The binder covered a mostly helical surface near the C-terminus of an excisionase family DNA-binding protein from Actinomycetes. Leucines, an alanine, a valine and a phenylalanine formed a nonpolar strip there, bordered by acidic side chains and a few arginines. Every complex described here was a computed model, and every binding outcome a prediction rather than a measurement.

Target sequence: MSHPLATFDPDDIHDSATDAGLPAWAQLLVDQVREAAASGQTVTVSAQERMLTPEQVGRRLNMHRSTIVRKVLAGEIRAVKVGNRHRIPYSEFQRFRDSVLDTLARVSGPDVETELFGDQ

Starting binder sequence: HSRRWRIAAKFAMLMLRDIIKNKNASKEDKKEARKLKKEIKKASPKERLSVLLSIIKLGAKVVAEFKKLGVSKSKNNKAIKKNFNLLKIAVSD

Here is the predicted structure of the unmutated complex.
């Protein structure tokens, strides 16, 4: 479920401010809001929890989608169902990624750890 | 943040070590790998991301060269690709 972060009526949007100092992505947003207001539209800015499909998680971790689904069913990756499809919260993807990376790093090279950090 | 740096640095160092010893890697790539190995050991917190991105750039070049030469299947070349991929994952959001 998403909630609006802000809602702007056309009368709230003024065309008097300069755009100096905004990065390109912010300028694009401002321009779109100004265009909508000029057309008499109410503008709503919303945020929602970022969710990933098992396919999207697999692409990020170089794993097959079926492996991710199997781990969801086994409870190794937490997911919610939307209809018949699994959706994985972004924070859960990050937790699982970090767990996998930590395991692989731990088994991969104690001598590397000493070379990198033992000379500090 | 510092935990992810340590993980990324380990995969980067493993990949660089394997490049330096690799019979298929060019002399230019080995020279760059030795340089980056020194830089990652000395990187200040402000320099860390820049150094990791340079290492990723070298890894991408080496992996692409192995594919082009048809030598991607050897054990050492697979290890380089594995650590390159893990390094990319470690620096991602």
């Amino acid at each position: 479920m998403s909630h609006p972060l802000a809602t702007f009526d056309p009368d709230d949007i003024h065309d008097s401010a300069t755009d100096a100092g905004l990065p390109a992505w912010a300028q694009l947003l401002v321009d779109q809001v100004r265009e909508a207001a000029a057309s008499g539209q109410t503008v709503t800015v919303s945020a929602q929890e970022r969710m990933l499909t098992p396919e999207q998680v697999g692409r990020r971790l170089n794993m097959h989608r079926s492996t991710i689904v199997r781990k969801v069913l086994a409870g190794e990756i937490r997911a919610v169902k939307v209809g018949n499809r699994h959706r994985i919260p972004y924070s859960e993807f990050q937790r699982f990624r970090d767990s996998v990376l930590d395991t692989l790093a731990r088994v991969s090279g104690p001598d590397v750890e000493t070379e990198l950090f033992g000379d500090q | 943040h510092s935990r992810r740096w340590r993980i990324a640095a380990k995969f980067a160092m493993l990949m660089l070590r394997d490049i330096i010893k690799n019979k298929n890697a060019s002399k230019e790539d080995k020279k760059e790998a030795r340089k980056l190995k020194k830089e990652i050991k000395k990187a200040s917190p402000k320099e860390r991301l820049s150094v990791l991105l340079s290492i990723i750039k070298l890894g991408a070049k080496v992996v692409a060269e192995f594919k082009k030469l048809g030598v991607s299947k050897s054990k050492n070349n697979k290890a380089i690709k594995k650590n390159f991929n893990l390094l990319k994952i470690a620096v991602s959001d």

The binder's first helix laid I7, F11, M13 and L14 along the target's L101, L104, A105, V112 and L116, while its R3, R6, K10 and R17 paired with the target's D102, E113, D111 and E115. The second helix added K37 and K41 beside E115, and the fourth helix and tail reached the target's L61, Y90 and R97. This design was the first reference, and each variant was made from and compared with the reference of the moment.

The first variant, R4K + I7V + L69R + I89M, was predicted to improve binding. In the first helix, K4 no longer sat close to the target's like-charged R97, and the smaller V7 kept L101 and A105 while letting go of D102. In the fourth helix, M89 still lay against the target's L61 and L101 but left R97, which gained a hydrogen bond from binder S92. Position 69 stayed outside the interface. Less repulsion may have helped, though no swap could be credited alone. This variant became the reference.

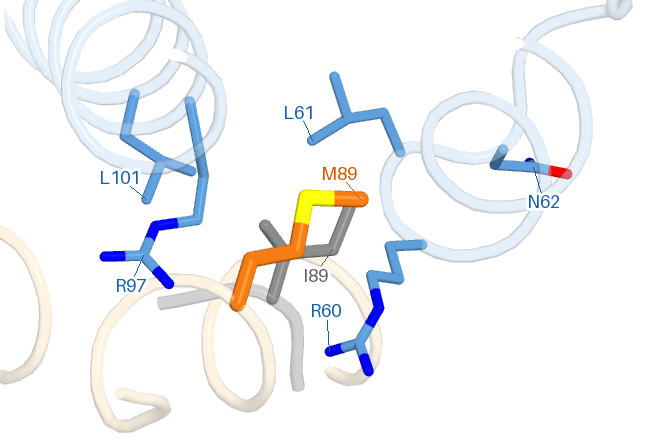
I89M beside target R60, L61, N62, R97 and L101, with the old side chain gray, the new one orange and target residues blue. Throughout, dashed lines are the polar contacts of just the one model drawn; the text counts only contacts that most of the models share.

S72A left predicted affinity essentially unchanged. Neither serine nor alanine at this loop position made lasting contact with the target, and the swap was not kept.

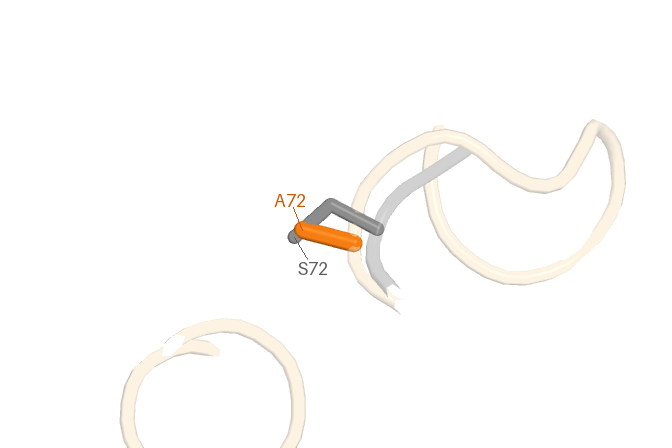
S72A, with no target residue near enough to be drawn.

With M13H, predicted affinity fell. Methionine had rested on the target's V112 and L116; histidine kept both and added a hydrogen bond to E115. Around it, however, binder K10 lost its hydrogen bond to the A105 backbone, R17 left V112, and K41 no longer lay against E115. A rigid, polar ring probably suited this nonpolar patch less well than a flexible chain.

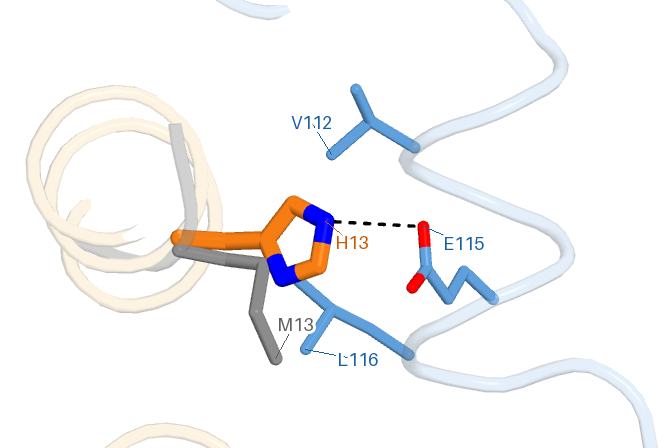
M13H beside target V112, E115 and L116.

K4Q + F11V was predicted to impair binding severely, and the binder could no longer be placed reliably. K4 had made no persistent contact, whereas F11 had covered the target's L104 and A105. Loss of the large ring was the likelier cause, although the swaps were not separated.

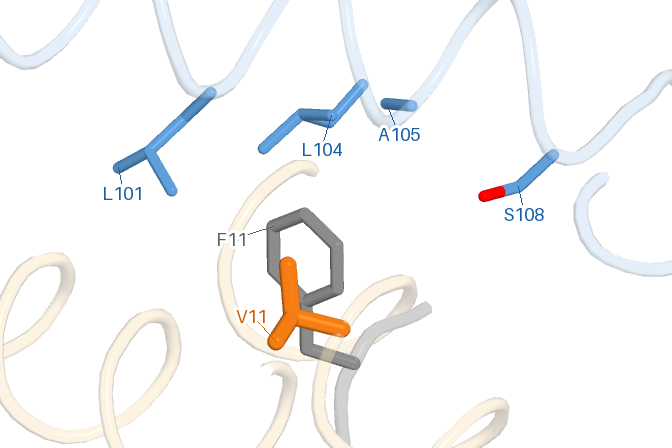
F11V beside target L101, L104, A105 and S108.

Predicted affinity also dropped steeply with R6V + F11Y + M13N + K41R, which gave no dependable model of the complex. The swaps removed the charge that had paired with the target's E113, put polar groups where F11 and M13 had met the nonpolar strip, and reshaped the lysine beside E115. Their separate effects could not be told apart.

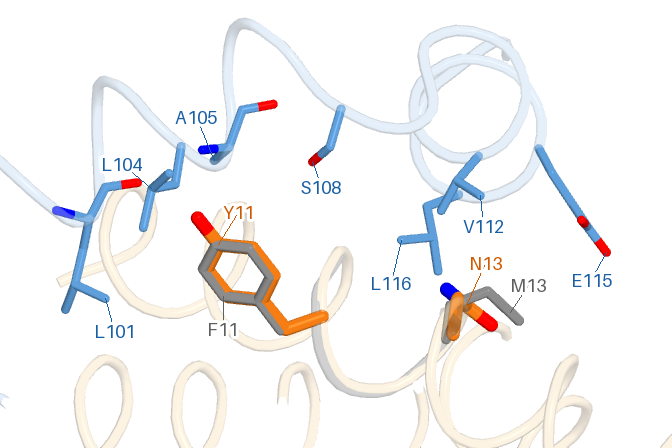
F11Y and M13N with target L101, L104, A105, S108, V112, E115 and L116, the variant superimposed on the earlier design's pose.

R17M was predicted to impair binding. Arginine, in the first helix, had formed salt bridges with the target's D111 and E115 while resting against V112. Methionine only grazed V112, and new contacts made by binder V7 and K10 did not compensate. This acidic edge appeared to call for a positive charge.

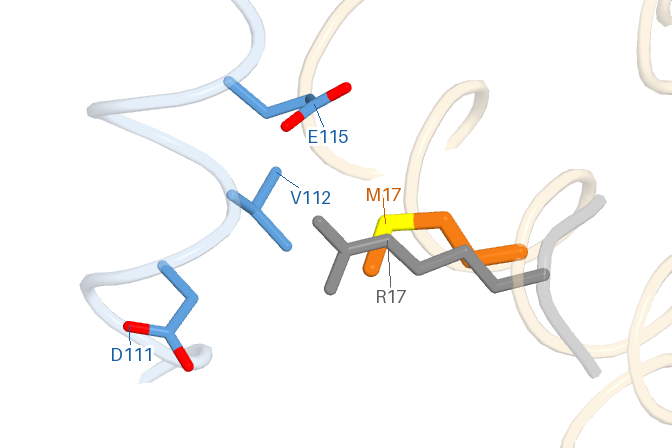
R17M beside target D111, V112 and E115.

M13L lowered predicted affinity. Leucine retained the target's V112 and L116 and also touched E115, but binder R17 lost its contact with V112, as it had next to histidine. Nonpolar character alone was evidently insufficient; methionine's unbranched chain may have left its neighbor more room.

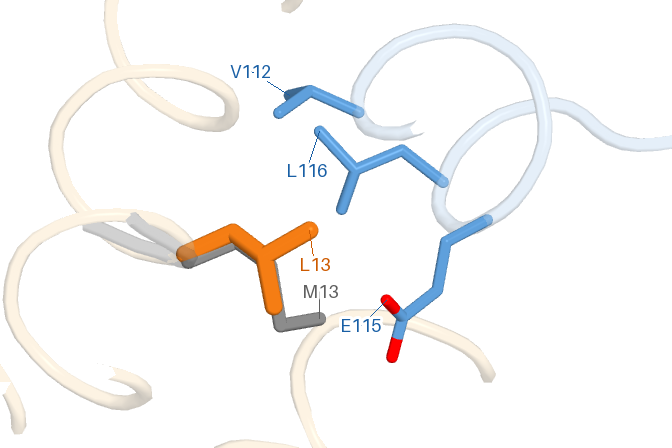
M13L beside target V112, E115 and L116.

For R17F, the predicted loss of affinity was large. The ring leaned on the target's E115 but gave up the salt bridges to D111 and E115 and the contact with V112. Like methionine, it could not pair with the carboxylates, and its rigidity may have added to the cost.

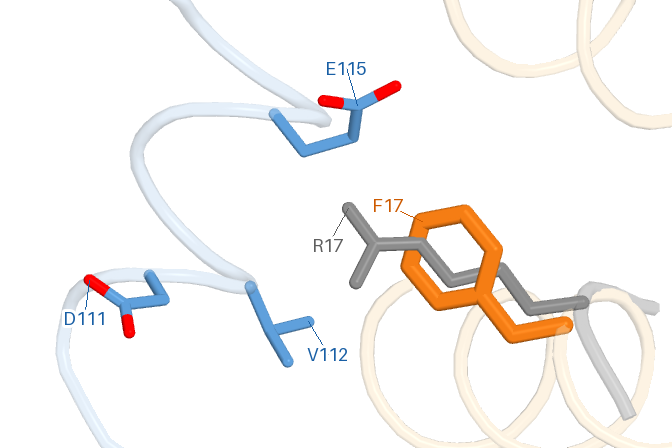
R17F beside target D111, V112 and E115.

R17M + M89R was predicted to impair binding greatly, leaving the binder's position uncertain. R17M alone had cost less, which implicated M89R in the further decline. Methionine had nestled against the target's L61 and L101, and arginine would have brought a positive charge to those leucines, close to the target's R60 and R97.

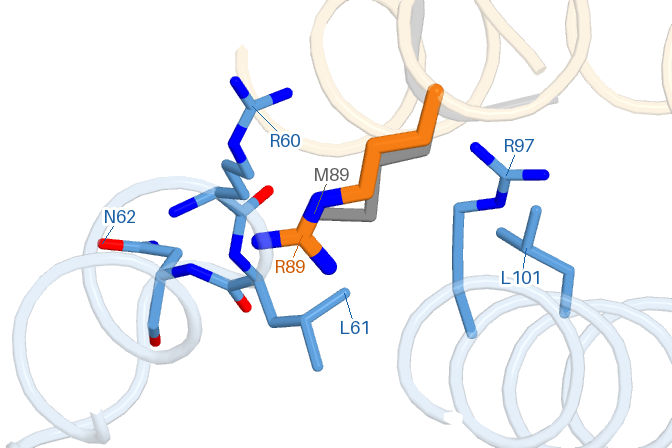
M89R with target R60, L61, N62, R97 and L101, the variant superimposed on the earlier design's pose.

Predicted affinity declined with R6L. Leucine preserved the contact with the target's F117, which binder H1 now reached too, but could not replace the salt bridge to E113. Arginine seemed suited to this spot because its stem served the aromatic ring and its tip the acid.

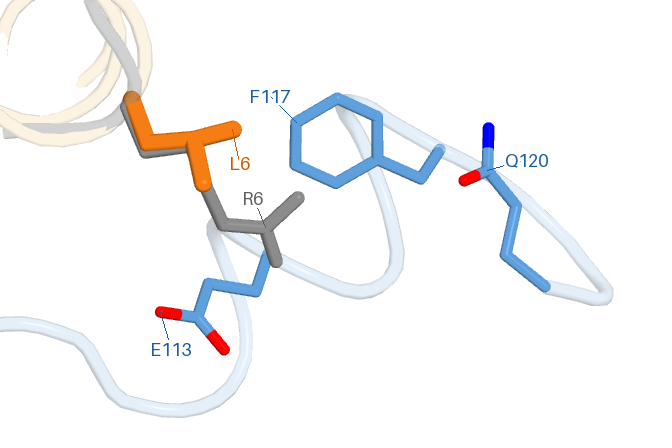
R6L beside target E113, F117 and Q120.

D93P, at the binder's last residue, raised predicted affinity. Aspartate had made backbone hydrogen bonds with the target's Y90, Q94 and R97. Proline kept those to Y90 and R97, while binder S92 lost a hydrogen bond to R97. These contacts did not explain the gain, though the ring may have stiffened the tail in a useful conformation. The variant became the reference.

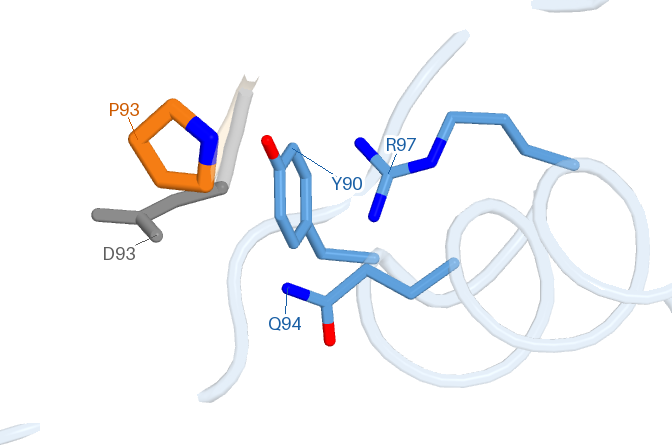
D93P beside target Y90, Q94 and R97.

H1F + W5Y + R17W + S92Q was predicted to impair binding. F1 found the target's F117 and Q120, Y5 lost tryptophan's faint touch on F117, and Q92 gave up serine's backbone hydrogen bond to R97. W17 spread over D111, V112 and E115 without forming salt bridges, and binder K10 lost its hydrogen bonds to the target backbone. The result agreed with the earlier swaps at position 17 but could not be assigned to that position alone.

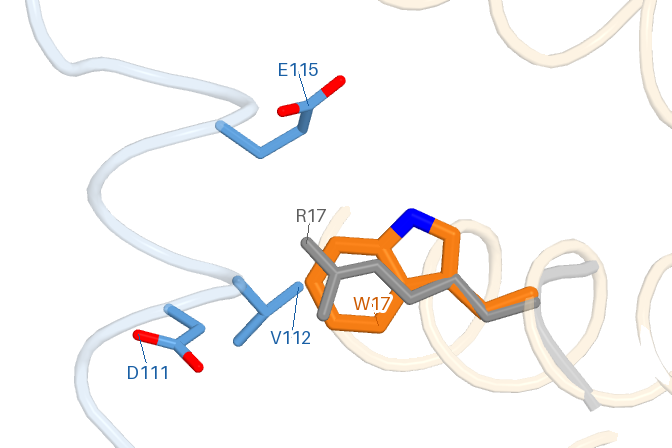
R17W beside target D111, V112 and E115.

With R3K + R6Y + L86K + P93A, predicted affinity fell sharply. The binder shifted, and none of the new residues held on to the target. Gone were the salt bridges from R3 to D102 and R6 to E113, the contact of L86 with L101 and L104, and the tail's hydrogen bonds to Y90 and R97. Both ends of the binder had probably been loosened at once.

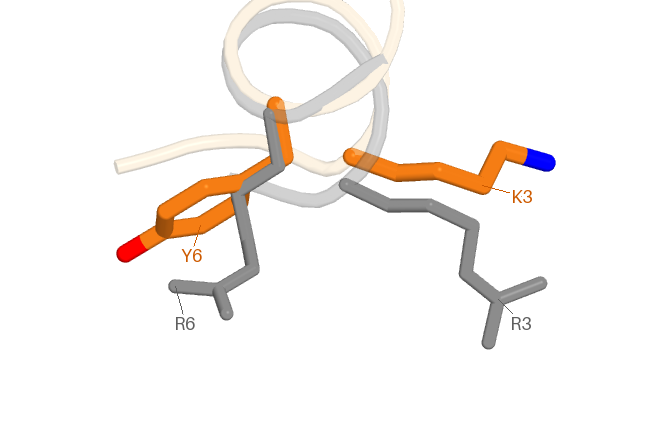
R6Y and R3K, the old binder superimposed on the new pose, with no target residue near enough to be drawn.

L86S + P93L brought a large fall in predicted affinity. The small, polar S86 only skimmed the target's L104, where leucine had covered both L101 and L104. L93 settled against R97, V100 and L101 instead of hydrogen bonding to Y90 and R97, and binder R6 lost its salt bridge to E113. The tail's new nonpolar contacts apparently did not repay these losses.

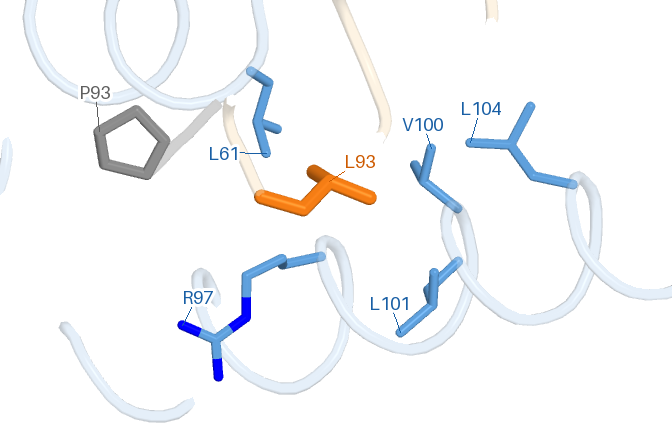
P93L with target L61, R97, V100, L101 and L104, the old binder superimposed on the new pose.

F11Y + L14F + K37F + L86A was predicted to impair binding heavily. The binder adopted a different pose, with all the swapped positions out of steady reach of the target. F11 and L86 had shared the target's L101 and L104, L14 had met V112, and K37 had paired with E115. Reshaping so much of the nonpolar face plausibly spoiled its fit.

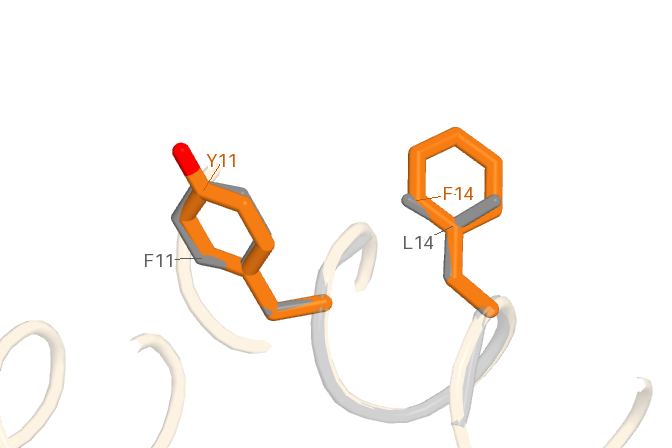
F11Y and L14F, the old binder superimposed on the new pose, with no target residue near enough to be drawn.

Under K10E + F11I + M13Y + P93V, predicted affinity plunged and no trustworthy pose emerged. K10 had paired with the target's E113 and hydrogen bonded to the backbone of A105 and S108, so glutamate would have set acid against acid. The other swaps altered nonpolar contacts at positions 11 and 13 and removed the terminal proline, and any of them could have contributed.

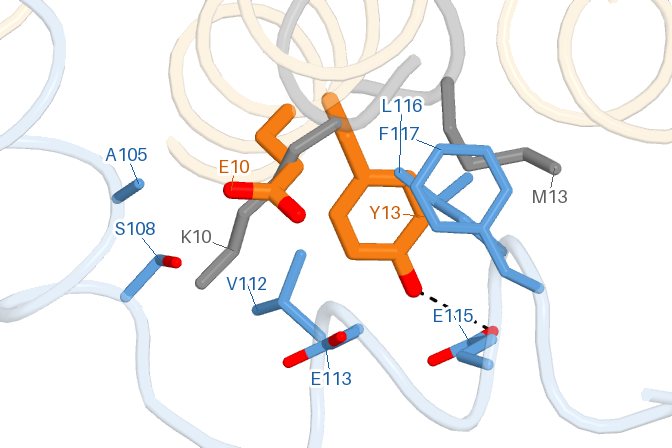
K10E and M13Y beside target A105, S108, V112, E113, E115, L116 and F117.

R3Y + V7M reduced predicted affinity. Tyrosine lost arginine's salt bridge to the target's D102 and found no other partner, while methionine kept L101 and A105 and extended to D102. The lost charge or a tighter squeeze against the small A105 might have been responsible.

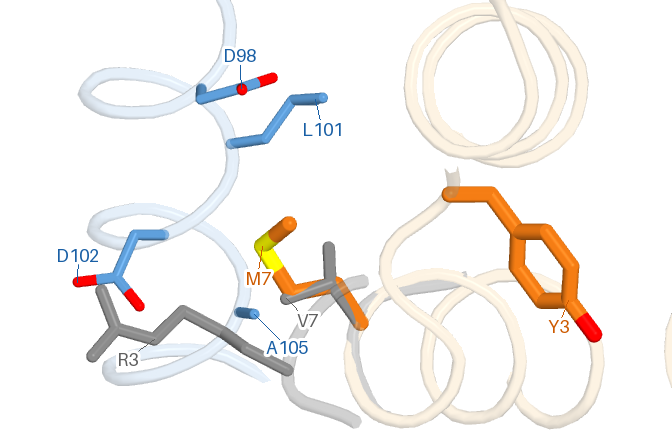
V7M and R3Y beside target D98, L101, D102 and A105.

R3N + K10I was predicted to improve binding. N3 only brushed the target's D102, and I10 traded lysine's backbone hydrogen bonds and E113 salt bridge for close contact with A105, V112 and E113. Binder K4 gained a salt bridge to D98, W5 met F117 and V7 reached D102, while K37 lost its pairing with E115. Isoleucine may have completed the nonpolar face, although the swaps were not tested separately. The salt bridge from position 3 was evidently dispensable in this setting, and both swaps were kept.

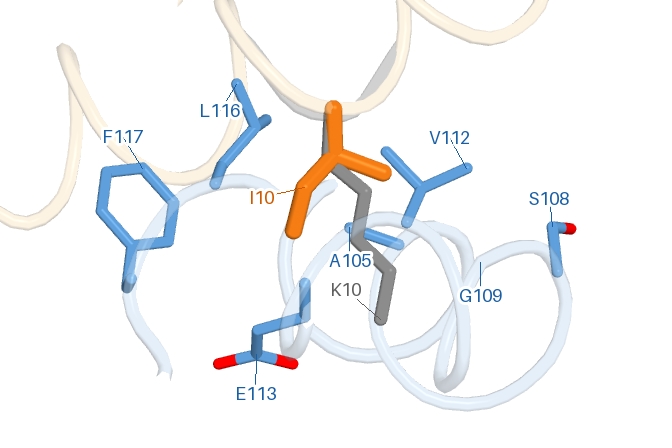
K10I beside target A105, S108, G109, V112, E113, L116 and F117.

That variant was the best overall. It carried R3N + R4K + I7V + K10I + L69R + I89M + D93P, had a confidently modeled interface, and was predicted to bind far better than the starting design.

Final binder sequence: HSNKWRVAAIFAMLMLRDIIKNKNASKEDKKEARKLKKEIKKASPKERLSVLLSIIKLGAKVVAEFKKRGVSKSKNNKAIKKNFNLLKMAVSP

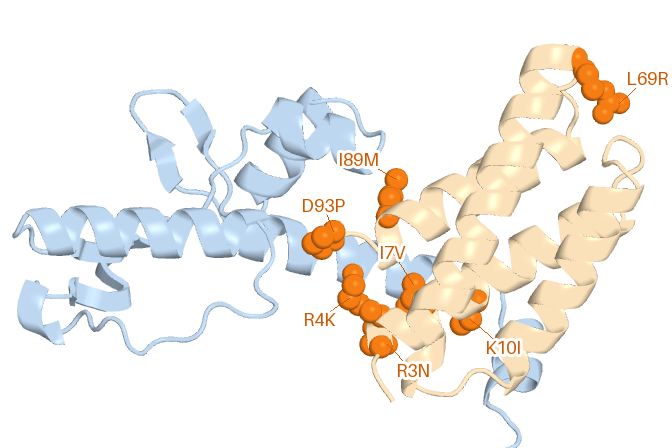
The final complex, with the target pale blue, the binder pale orange and side chains differing from the start shown as orange spheres.

The predictions favored a continuous nonpolar face over the target's L101, L104, A105, V112 and L116, supplied by binder V7, I10, F11, M13, L14 and L86, with M89 extending it to L61. Methionine at 13 outperformed both histidine and leucine. Support for phenylalanine at 11, leucine at 14 and 86, and the small aliphatic residues at 7 and 10 came only from combined swaps and was less certain.

At the acidic border, the predictions favored arginine at binder position 17 for the target's D111 and E115, and at position 6 for E113 and the neighboring F117, with K4 and K41 also pairing with acids. At the tail they favored proline at 93, its backbone bonded to the target's Y90 and R97. They argued against uncharged replacements for R6 or R17, a positive charge at 89 and, more tentatively, an acid at 10 or smaller or more polar residues at 11 and 86. An added contact was not enough to raise predicted affinity when it came at the expense of these pairings or the fit of neighboring side chains.